# Fitting a minibinder to a hemerythrin-like protein

The binder covers a helical surface of a hemerythrin-like domain-containing protein from Geobacteraceae. On this surface, aspartates and glutamates lie among tyrosines, leucines and small alanines.

Target sequence: MPIVTWDGSLAVGHEMIDQHHEHLVELLNKTYDEFCDRKSKQNLEAVLDELIDYATYHFAQEELLMEKVAFPAAEEHLAEHAYFITRIGEIQKEFLAGTSAISLEIITFLKNWLVRHISQKDLELGAYATAHEGRPVVIDLN

The binder has 63 residues and two helices.

Starting sequence: QKRKALRAIAREMRNAISEAFERLEKAAREEGDDNEEELLEKKVFLYRFFLRKFSERLRAVLQ

Here is the predicted structure of the unmutated complex.
């Protein structure tokens, strides 16, 4: 059973963001499946690396979108991203030092953070961007 | 193909951000500064700086 089921309840209503989120959920479920199957440390690290790389790419795309639409809560949203990157960096440092292995606790952290971020912050962004993306610029010639 | 290029750019950006955050955290510890809100604000500034630095490369791949 996947740790997160992708369905319409997680959709934020923005095509690009929803595509990114579906792939993030796919990678999270893959990480969980490989953990449950007791895959090697190298396999688990590779899947986790792929998840984090994609999350970083996704965050970069959200920043570009927030700037494009002048999203009012952009600073709060970026703080969520910075927190995630900080925590993941700490976790990966422990793995590289050999003091920790990928655990259910780490996978649960990723799941809880991603689901909360999608359901709250990215939902706000998706709704705002859908309403404001592509609006014509009205130029005042006076 | 595009996926591979995007991942490489994302990995480079991730590494640069993580290194910058580590340096910022180390400087704060050495100065005895434990204001977590101020540290987070500095991290947000650096994060945005790196995102903008890498954005041109991302747009070129996504075109």
């Amino acid at each position: 059973m996947p740790i997160v089921t992708w369905d319409g309840s997680l959709a934020v209503g923005h095509e690009m963001i929803d595509q990114h989120h579906e792939h993030l959920v796919e990678l999270l479920n893959k990480t969980y499946d490989e953990f449950c199957d007791r895959k090697s440390k190298q396999n688990l690290e590779a899947v986790l690396d792929e998840l984090i790389d994609y999350a970083t790419y996704h965050f970069a795309q959200e920043e570009l979108l927030m700037e494009k639409v002048a999203f009012p809560a952009a600073e709060e949203h970026l703080a969520e991203h910075a927190y995630f990157i900080t925590r993941i960096g700490e976790i990966q440092k422990e793995f590289l030092a050999g003091t920790s292995a990928i655990s259910l606790e780490i996978i649960t952290f990723l799941k809880n953070w991603l689901v909360r971020h999608i359901s709250q912050k990215d939902l706000e962004l998706g709704a705002y961007a859908t309403a404001h993306e592509g609006r014509p610029v009205v130029i005042d010639l006076n | 193909q595009k996926r591979k290029a995007l991942r490489a750019i994302a990995r480079e950006m991730r590494n640069a951000i993580s290194e910058a955050f580590e340096r910022l955290e180390k400087a704060a510890r050495e100065e005895g500064d434990d204001n977590e809100e101020e540290l987070l604000e500095k991290k947000v500034f650096l994060y945005r700086f790196f995102l903008r630095k890498f954005s041109e490369r991302l747009r070129a791949v996504l075109q």

The structures here are modeled, so read every effect on binding as a prediction, not a measurement. Each design is made from the baseline, the best sequence so far, and compared with it. Changes always refer to binder residues.

## Design 1: F21E and K43R

What happens with F21E in helix 1 and K43R in helix 2?

Result: Predicted affinity is lower, so the starting sequence remains the baseline. Binder F21 rests against target A82 and I85, while K43 hydrogen-bonds to target T86. The variant has no reliable placement. A charge on that nonpolar patch may be costly, but the two changes cannot be judged separately.

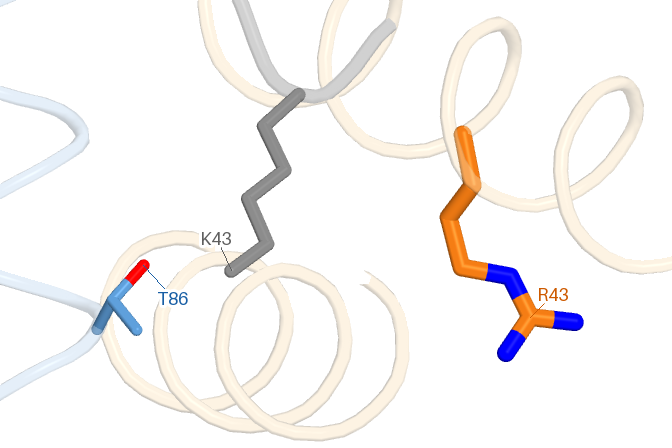
K43R near target T86, overlaid on the earlier pose, with the old side chain gray, the new one orange and target residues blue. Here and below, any dashes link polar atoms that lie close in one sampled model; the discussion ignores those that don't recur across predictions.

## Design 2: R14I

How does R14I, a branched hydrocarbon in helix 1, fare?

Result: It is predicted to be harmful and is dropped. The arginine forms salt bridges with target D49 and D53, hydrogen-bonds to Q92 and the D49 backbone, and lies against I52 and T56. Isoleucine can make none of the polar bonds, which may explain why the binder's position becomes uncertain.

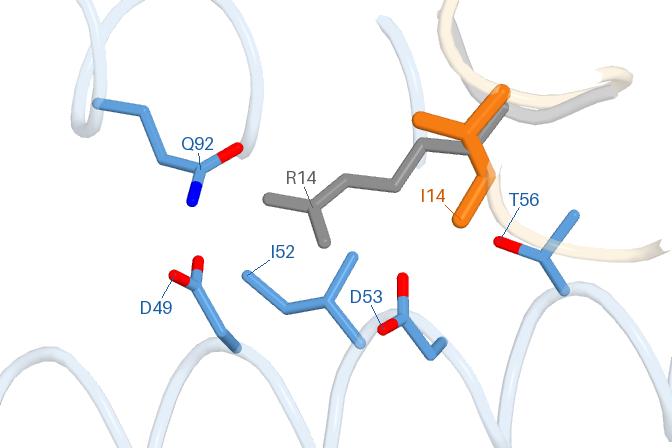
R14I overlaid on the earlier pose, with target D49, I52, D53, T56 and Q92.

## Design 3: E22W

What does E22W do by putting a large ring in helix 1?

Result: Predicted affinity is lower, and E22 stays. The glutamate pairs with target K93, whereas the tryptophan variant finds no convincing fit. Losing the negative charge beside that lysine is a plausible cause.

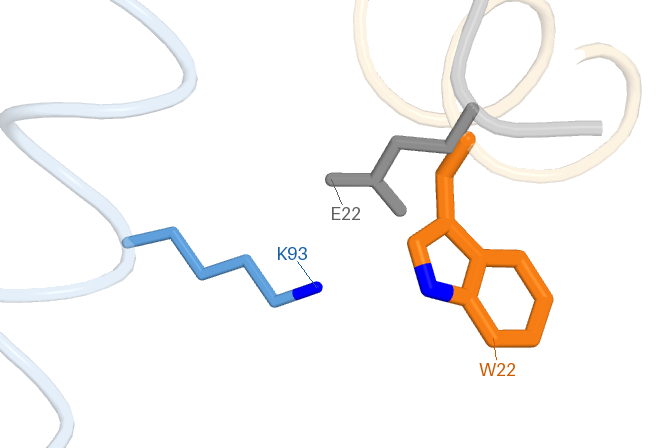
E22W beside target K93.

## Design 4: L6A and L58F

What if L6A shrinks a side chain in helix 1 while L58F enlarges one in helix 2?

Result: The pair is predicted to be helpful and enters the baseline. Binder L6 only grazes target Y57, and L58 leans on the same ring. In the variant the binder shifts, so that A6 sits against Y57 and F58 covers target A60 and L64. Binder R7 also moves its packing from target E50 and D53 to Y54 and Y57. The nonpolar surfaces may mesh better this way, though neither change can take the credit alone.

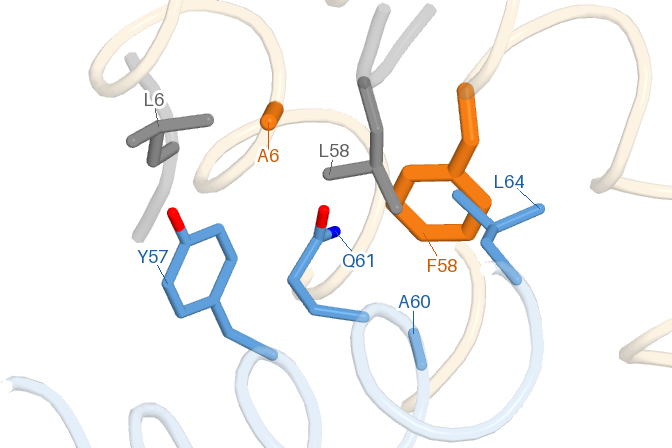
L6A and L58F with target Y57, A60, Q61 and L64.

## Design 5: L40T

How does helix 2 respond to the smaller, more polar side chain of L40T?

Result: Predicted affinity is much lower, and the change is discarded. Leucine lies against target Y83, but with threonine the complex is poorly defined. Threonine probably offers the ring too little nonpolar surface, and it is also less suited to a helix.

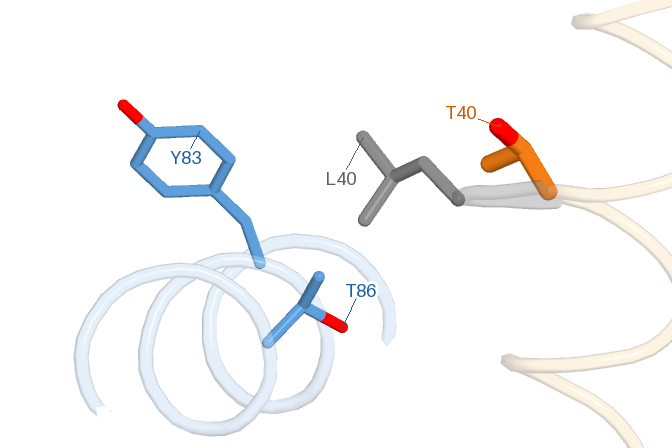
L40T near target Y83 and T86.

## Design 6: F21Q

What comes of F21Q, which trades a ring in helix 1 for a neutral amide?

Result: The trade is predicted to be harmful, so F21 stays. In this baseline the ring touches target T86. Glutamine finds no lasting partner, and the binder sits differently, suggesting that the ring helps set its orientation.

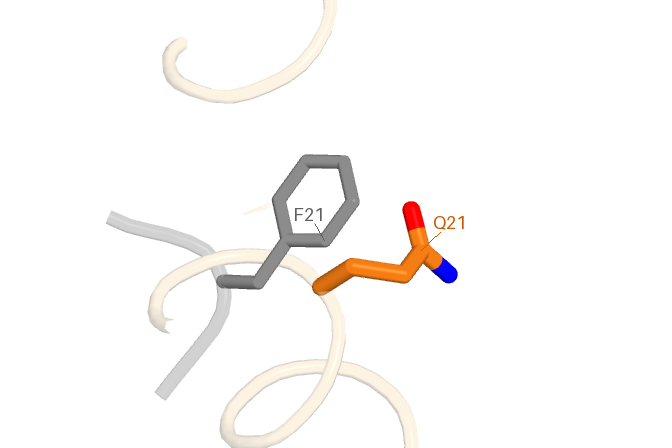
F21Q with the old binder overlaid on the new pose and no target residue near enough to draw.

## Design 7: R11A

What follows when R11A trims a helix 1 side chain to a methyl group?

Result: Predicted affinity is far lower, and the baseline stands. R11 forms salt bridges with target D49 and D53, while the alanine variant cannot be placed with confidence. This acidic patch seems to need more positive charge than the neighboring arginines supply.

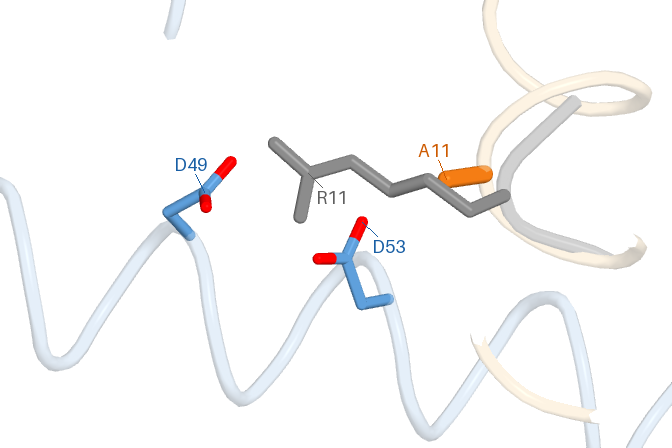
R11A with target D49 and D53.

## Design 8: R7E and K43E

What is the effect of reversing a charge on each helix with R7E and K43E?

Result: Together they are predicted to be very harmful, and neither is kept. Binder R7 pairs with target D53 and lies along Y54 and Y57. Binder K43 pairs with target E90 and touches T86. No dependable arrangement emerges with the glutamates. Both would face acids, so repulsion is likely, but its share at each site is unknown.

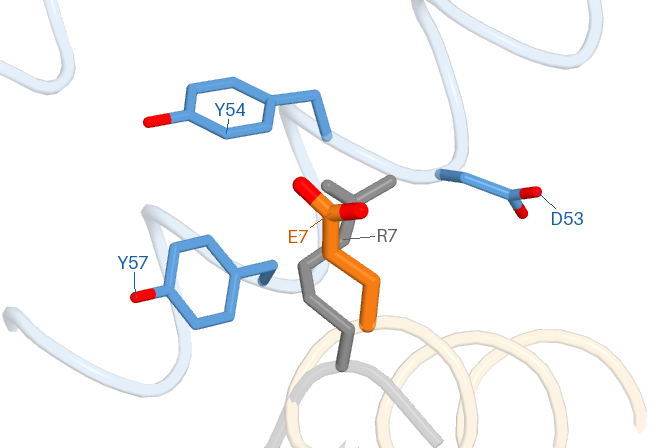
R7E with target D53, Y54 and Y57.

## Design 9: R59L

How does R59L fare near the end of helix 2?

Result: Predicted affinity is much lower, so R59 remains. Arginine does double duty here, resting on target L64 and forming a salt bridge with E67. Leucine could supply only the nonpolar part, which may be why the variant lacks a clear binding position.

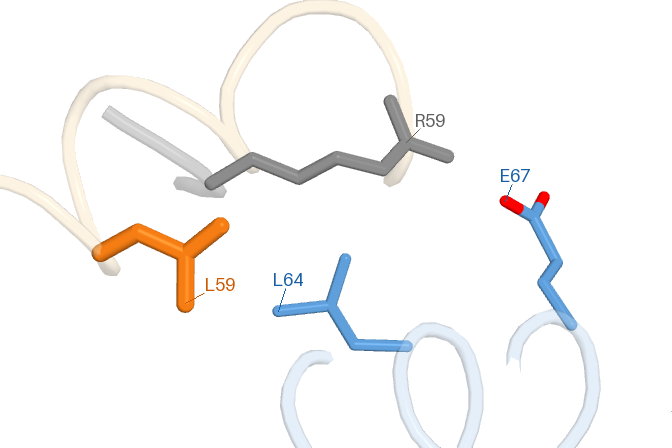
R59L beside target L64 and E67.

## Design 10: R7M

What if R7M puts a long, uncharged side chain in helix 1?

Result: It is predicted to be harmless but offers no clear gain, so the baseline keeps R7. Methionine gives up the salt bridge to target D53 yet still lies against D53, Y54 and Y57. Elsewhere, some contacts form and others lapse. Packing along the tyrosines appears to matter more here than positive charge.

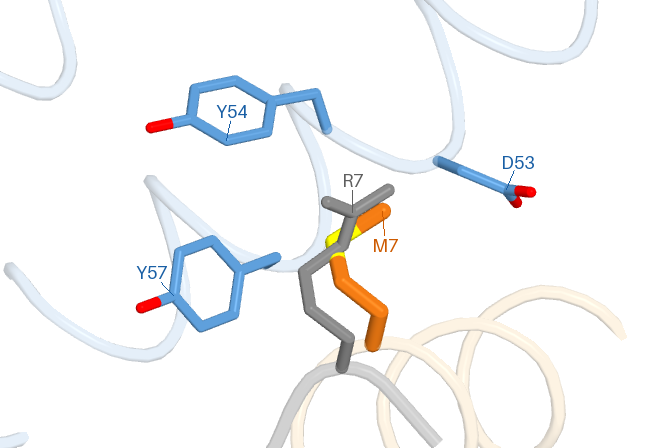
R7M with target D53, Y54 and Y57.

## Design 11: A10M

What does the extra length of A10M do in helix 1?

Result: The change is predicted to be very harmful and is rejected. Alanine sits against target Y57, and the methionine variant has no well-defined fit. There is probably little room for more than a methyl group.

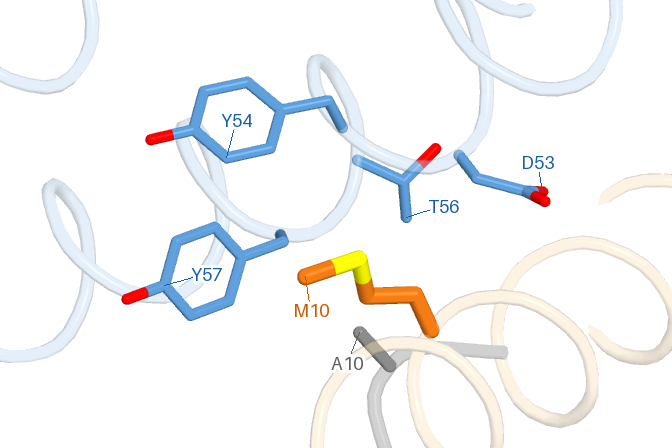
A10M among target D53, Y54, T56 and Y57.

## Design 12: L62H

Does L62H, at the tip of helix 2, make a difference?

Result: Predicted affinity is far lower, and L62 stays. Leucine only brushes target Q61 and L64, yet histidine leaves the binder's placement in doubt. Such light contacts do not explain so large a loss.

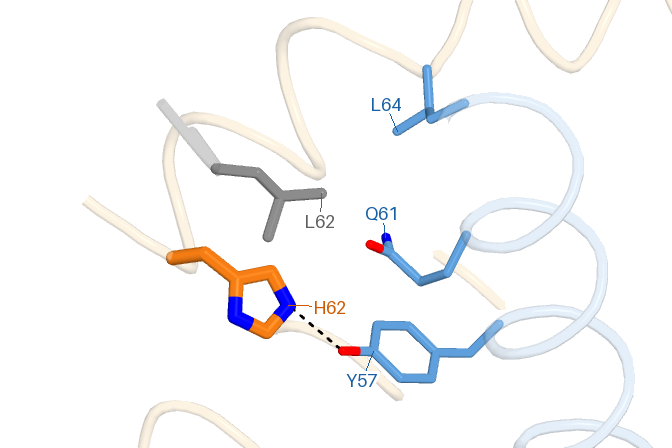
L62H near target Y57, Q61 and L64.

## Design 13: E22K

What happens when E22K turns a helix 1 acid into a base?

Result: The reversal is predicted to be very harmful and is set aside. E22 now makes only glancing contact with target K93, and the lysine variant gives no trustworthy complex. Repulsion from K93 may contribute. Since tryptophan also fares poorly, the position seems to prefer an acid.

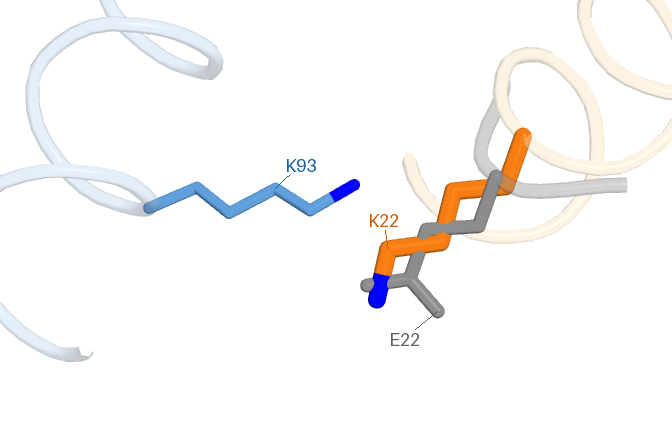
E22K beside target K93.

## Design 14: R14K

How does R14K, which preserves the charge in helix 1, compare?

Result: Predicted affinity is lower, so arginine is retained. Lysine keeps the salt bridges to target D49 and D53 and the packing against I52, D53 and T56. It loses the hydrogen bonds to target Q92 and the D49 backbone, and binder R7 loses its bridge to D53. Taken with R14I, this suggests that arginine's branched hydrogen-bonding tip matters beyond its charge.

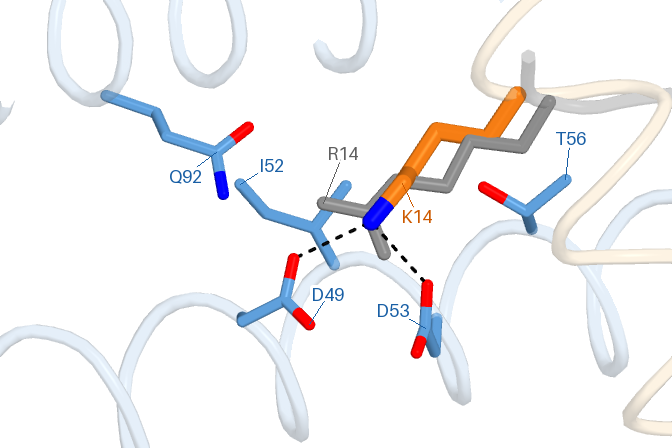
R14K with target D49, I52, D53, T56 and Q92.

## Design 15: E36P

What does E36P do early in helix 2?

Result: It is predicted to be very harmful, leaving the baseline as it is. E36 has no persistent partner on the target, so contacts do not explain the variant's uncertain placement. Proline lacks a backbone amide hydrogen and may distort the helix.

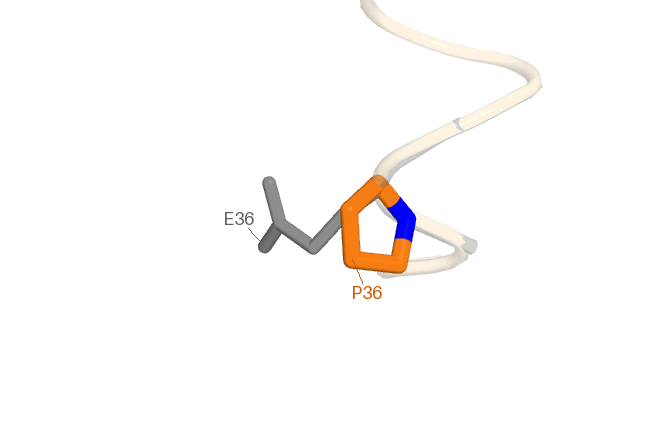
E36P overlaid on the earlier pose, with no target residue near enough to draw.

## Design 16: A6F and M13T

What if helix 1 gains a ring through A6F and a shorter side chain through M13T?

Result: Predicted affinity is much lower, and both changes are dropped. A6 rests on target Y57, whereas F6 makes no stable contact. M13 skims target T56 and A60, and T13 skims only T56. Binder R7 also stops packing against target Y54 and Y57. The new ring may disturb that region, but M13T could share the blame.

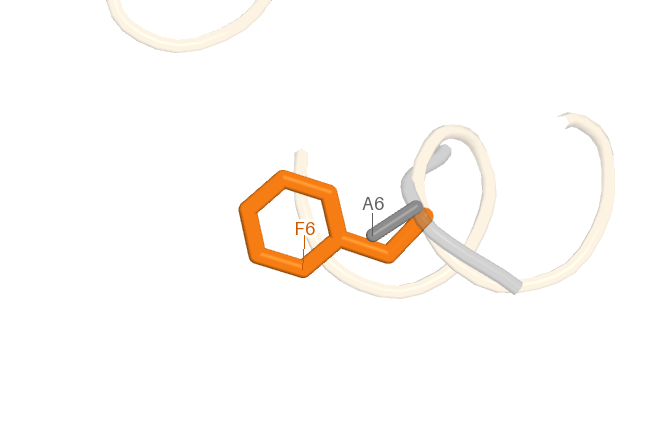
A6F with the old binder overlaid on the new pose and no target residue near enough to draw.

## Design 17: L40F

How does helix 2 respond to the aromatic side chain of L40F?

Result: Predicted affinity is higher, and F40 joins the baseline. Like leucine, it lies against target Y83, although binder K43 loses its salt bridge to target E90. Given the outcome with threonine, a broad nonpolar face seems to suit this tyrosine.

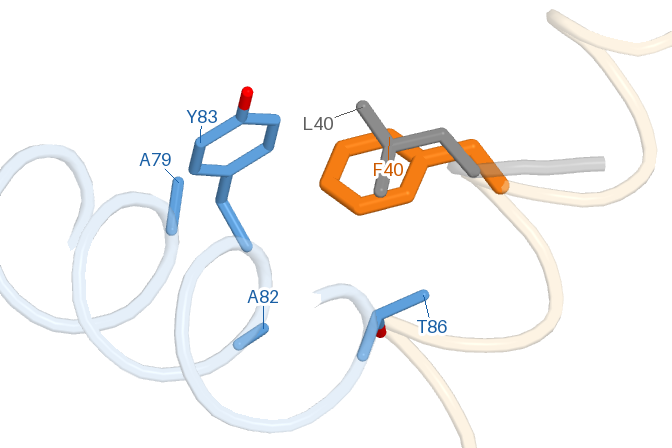
L40F with target A79, A82, Y83 and T86.

## Design 18: E25R and Y47R

What comes of adding an arginine to each helix with E25R and Y47R?

Result: The pair is predicted to be very harmful and is not carried forward. Binder E25 pairs with target K93, despite lying near the like-charged E90. Binder Y47 nestles against target L78, H81 and A82. The variant has no reliable position. Losing the salt bridge, the ring's packing or both could be responsible.

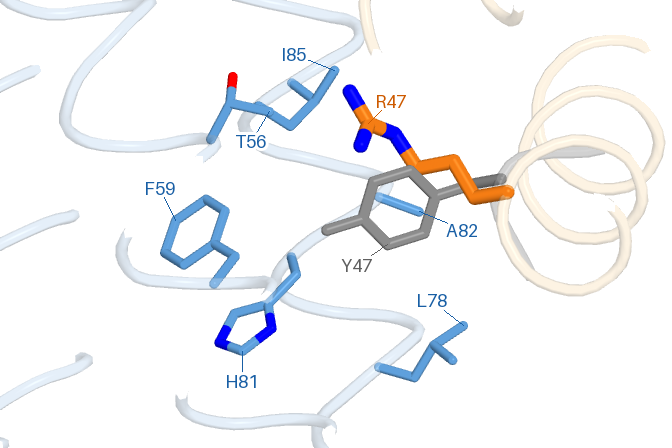
Y47R overlaid on the earlier pose, with target T56, F59, L78, H81, A82 and I85.

## Design 19: L51S

What happens when L51S puts a small, polar side chain in helix 2?

Result: The change is predicted to be helpful and is kept. Leucine touches target A60, E63 and L78, whereas serine hydrogen-bonds to E63. Binder Y47 gains its own hydrogen bond to E63 and K43 regains its bridge to target E90, although binder R29 now lies near the like-charged target K93. A hydroxyl probably suits the carboxylate of E63 better than a hydrocarbon does.

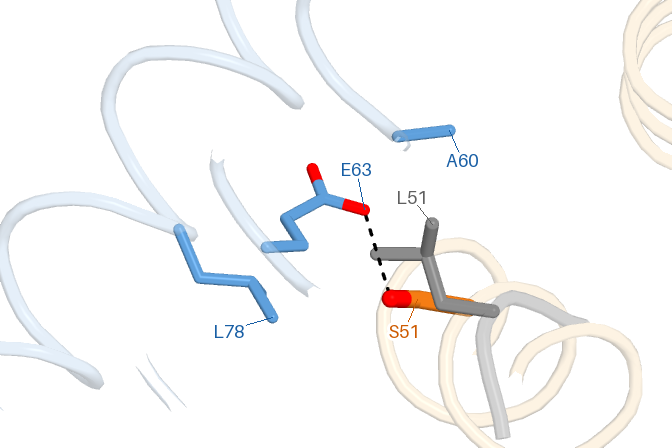
L51S with target A60, E63 and L78.

## The resulting binder

Design 19 is the best overall. It carries L6A, L40F, L51S and L58F, and its predicted affinity is far higher than that of the starting sequence.

Final sequence: QKRKAARAIAREMRNAISEAFERLEKAAREEGDDNEEELFEKKVFLYRFFSRKFSERFRAVLQ

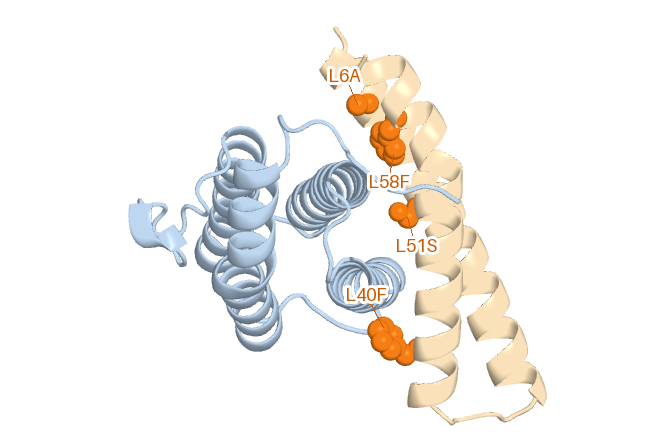
The final complex, with the target pale blue, the binder pale orange and side chains that differ from the start as orange spheres.

## What this target wants

On helix 1, the predictions favor arginines at binder positions 11 and 14, facing target D49 and D53, with R14 also supplying hydrogen bonds. Target Y57 suits alanine at binder position 10 and perhaps at 6, which is only tested in paired changes. Position 7 accepts a long side chain, either arginine or methionine. Farther along, the models prefer phenylalanine at 21 and glutamate at 22.

On helix 2, they favor phenylalanine at 40 against target Y83, serine at 51 beside target E63, and arginine at 59 spanning target L64 and E67. Aromatic rings at binder positions 47 and 58 cover largely nonpolar patches, though their support also comes from paired changes.

The predictions argue against stripping the arginines from positions 11, 14 or 59, adding bulk at 10, making 21 or 40 polar, or reversing charges that face an opposite charge. They also disfavor proline at 36 and histidine at 62, even though those binder positions make little or no contact with the target.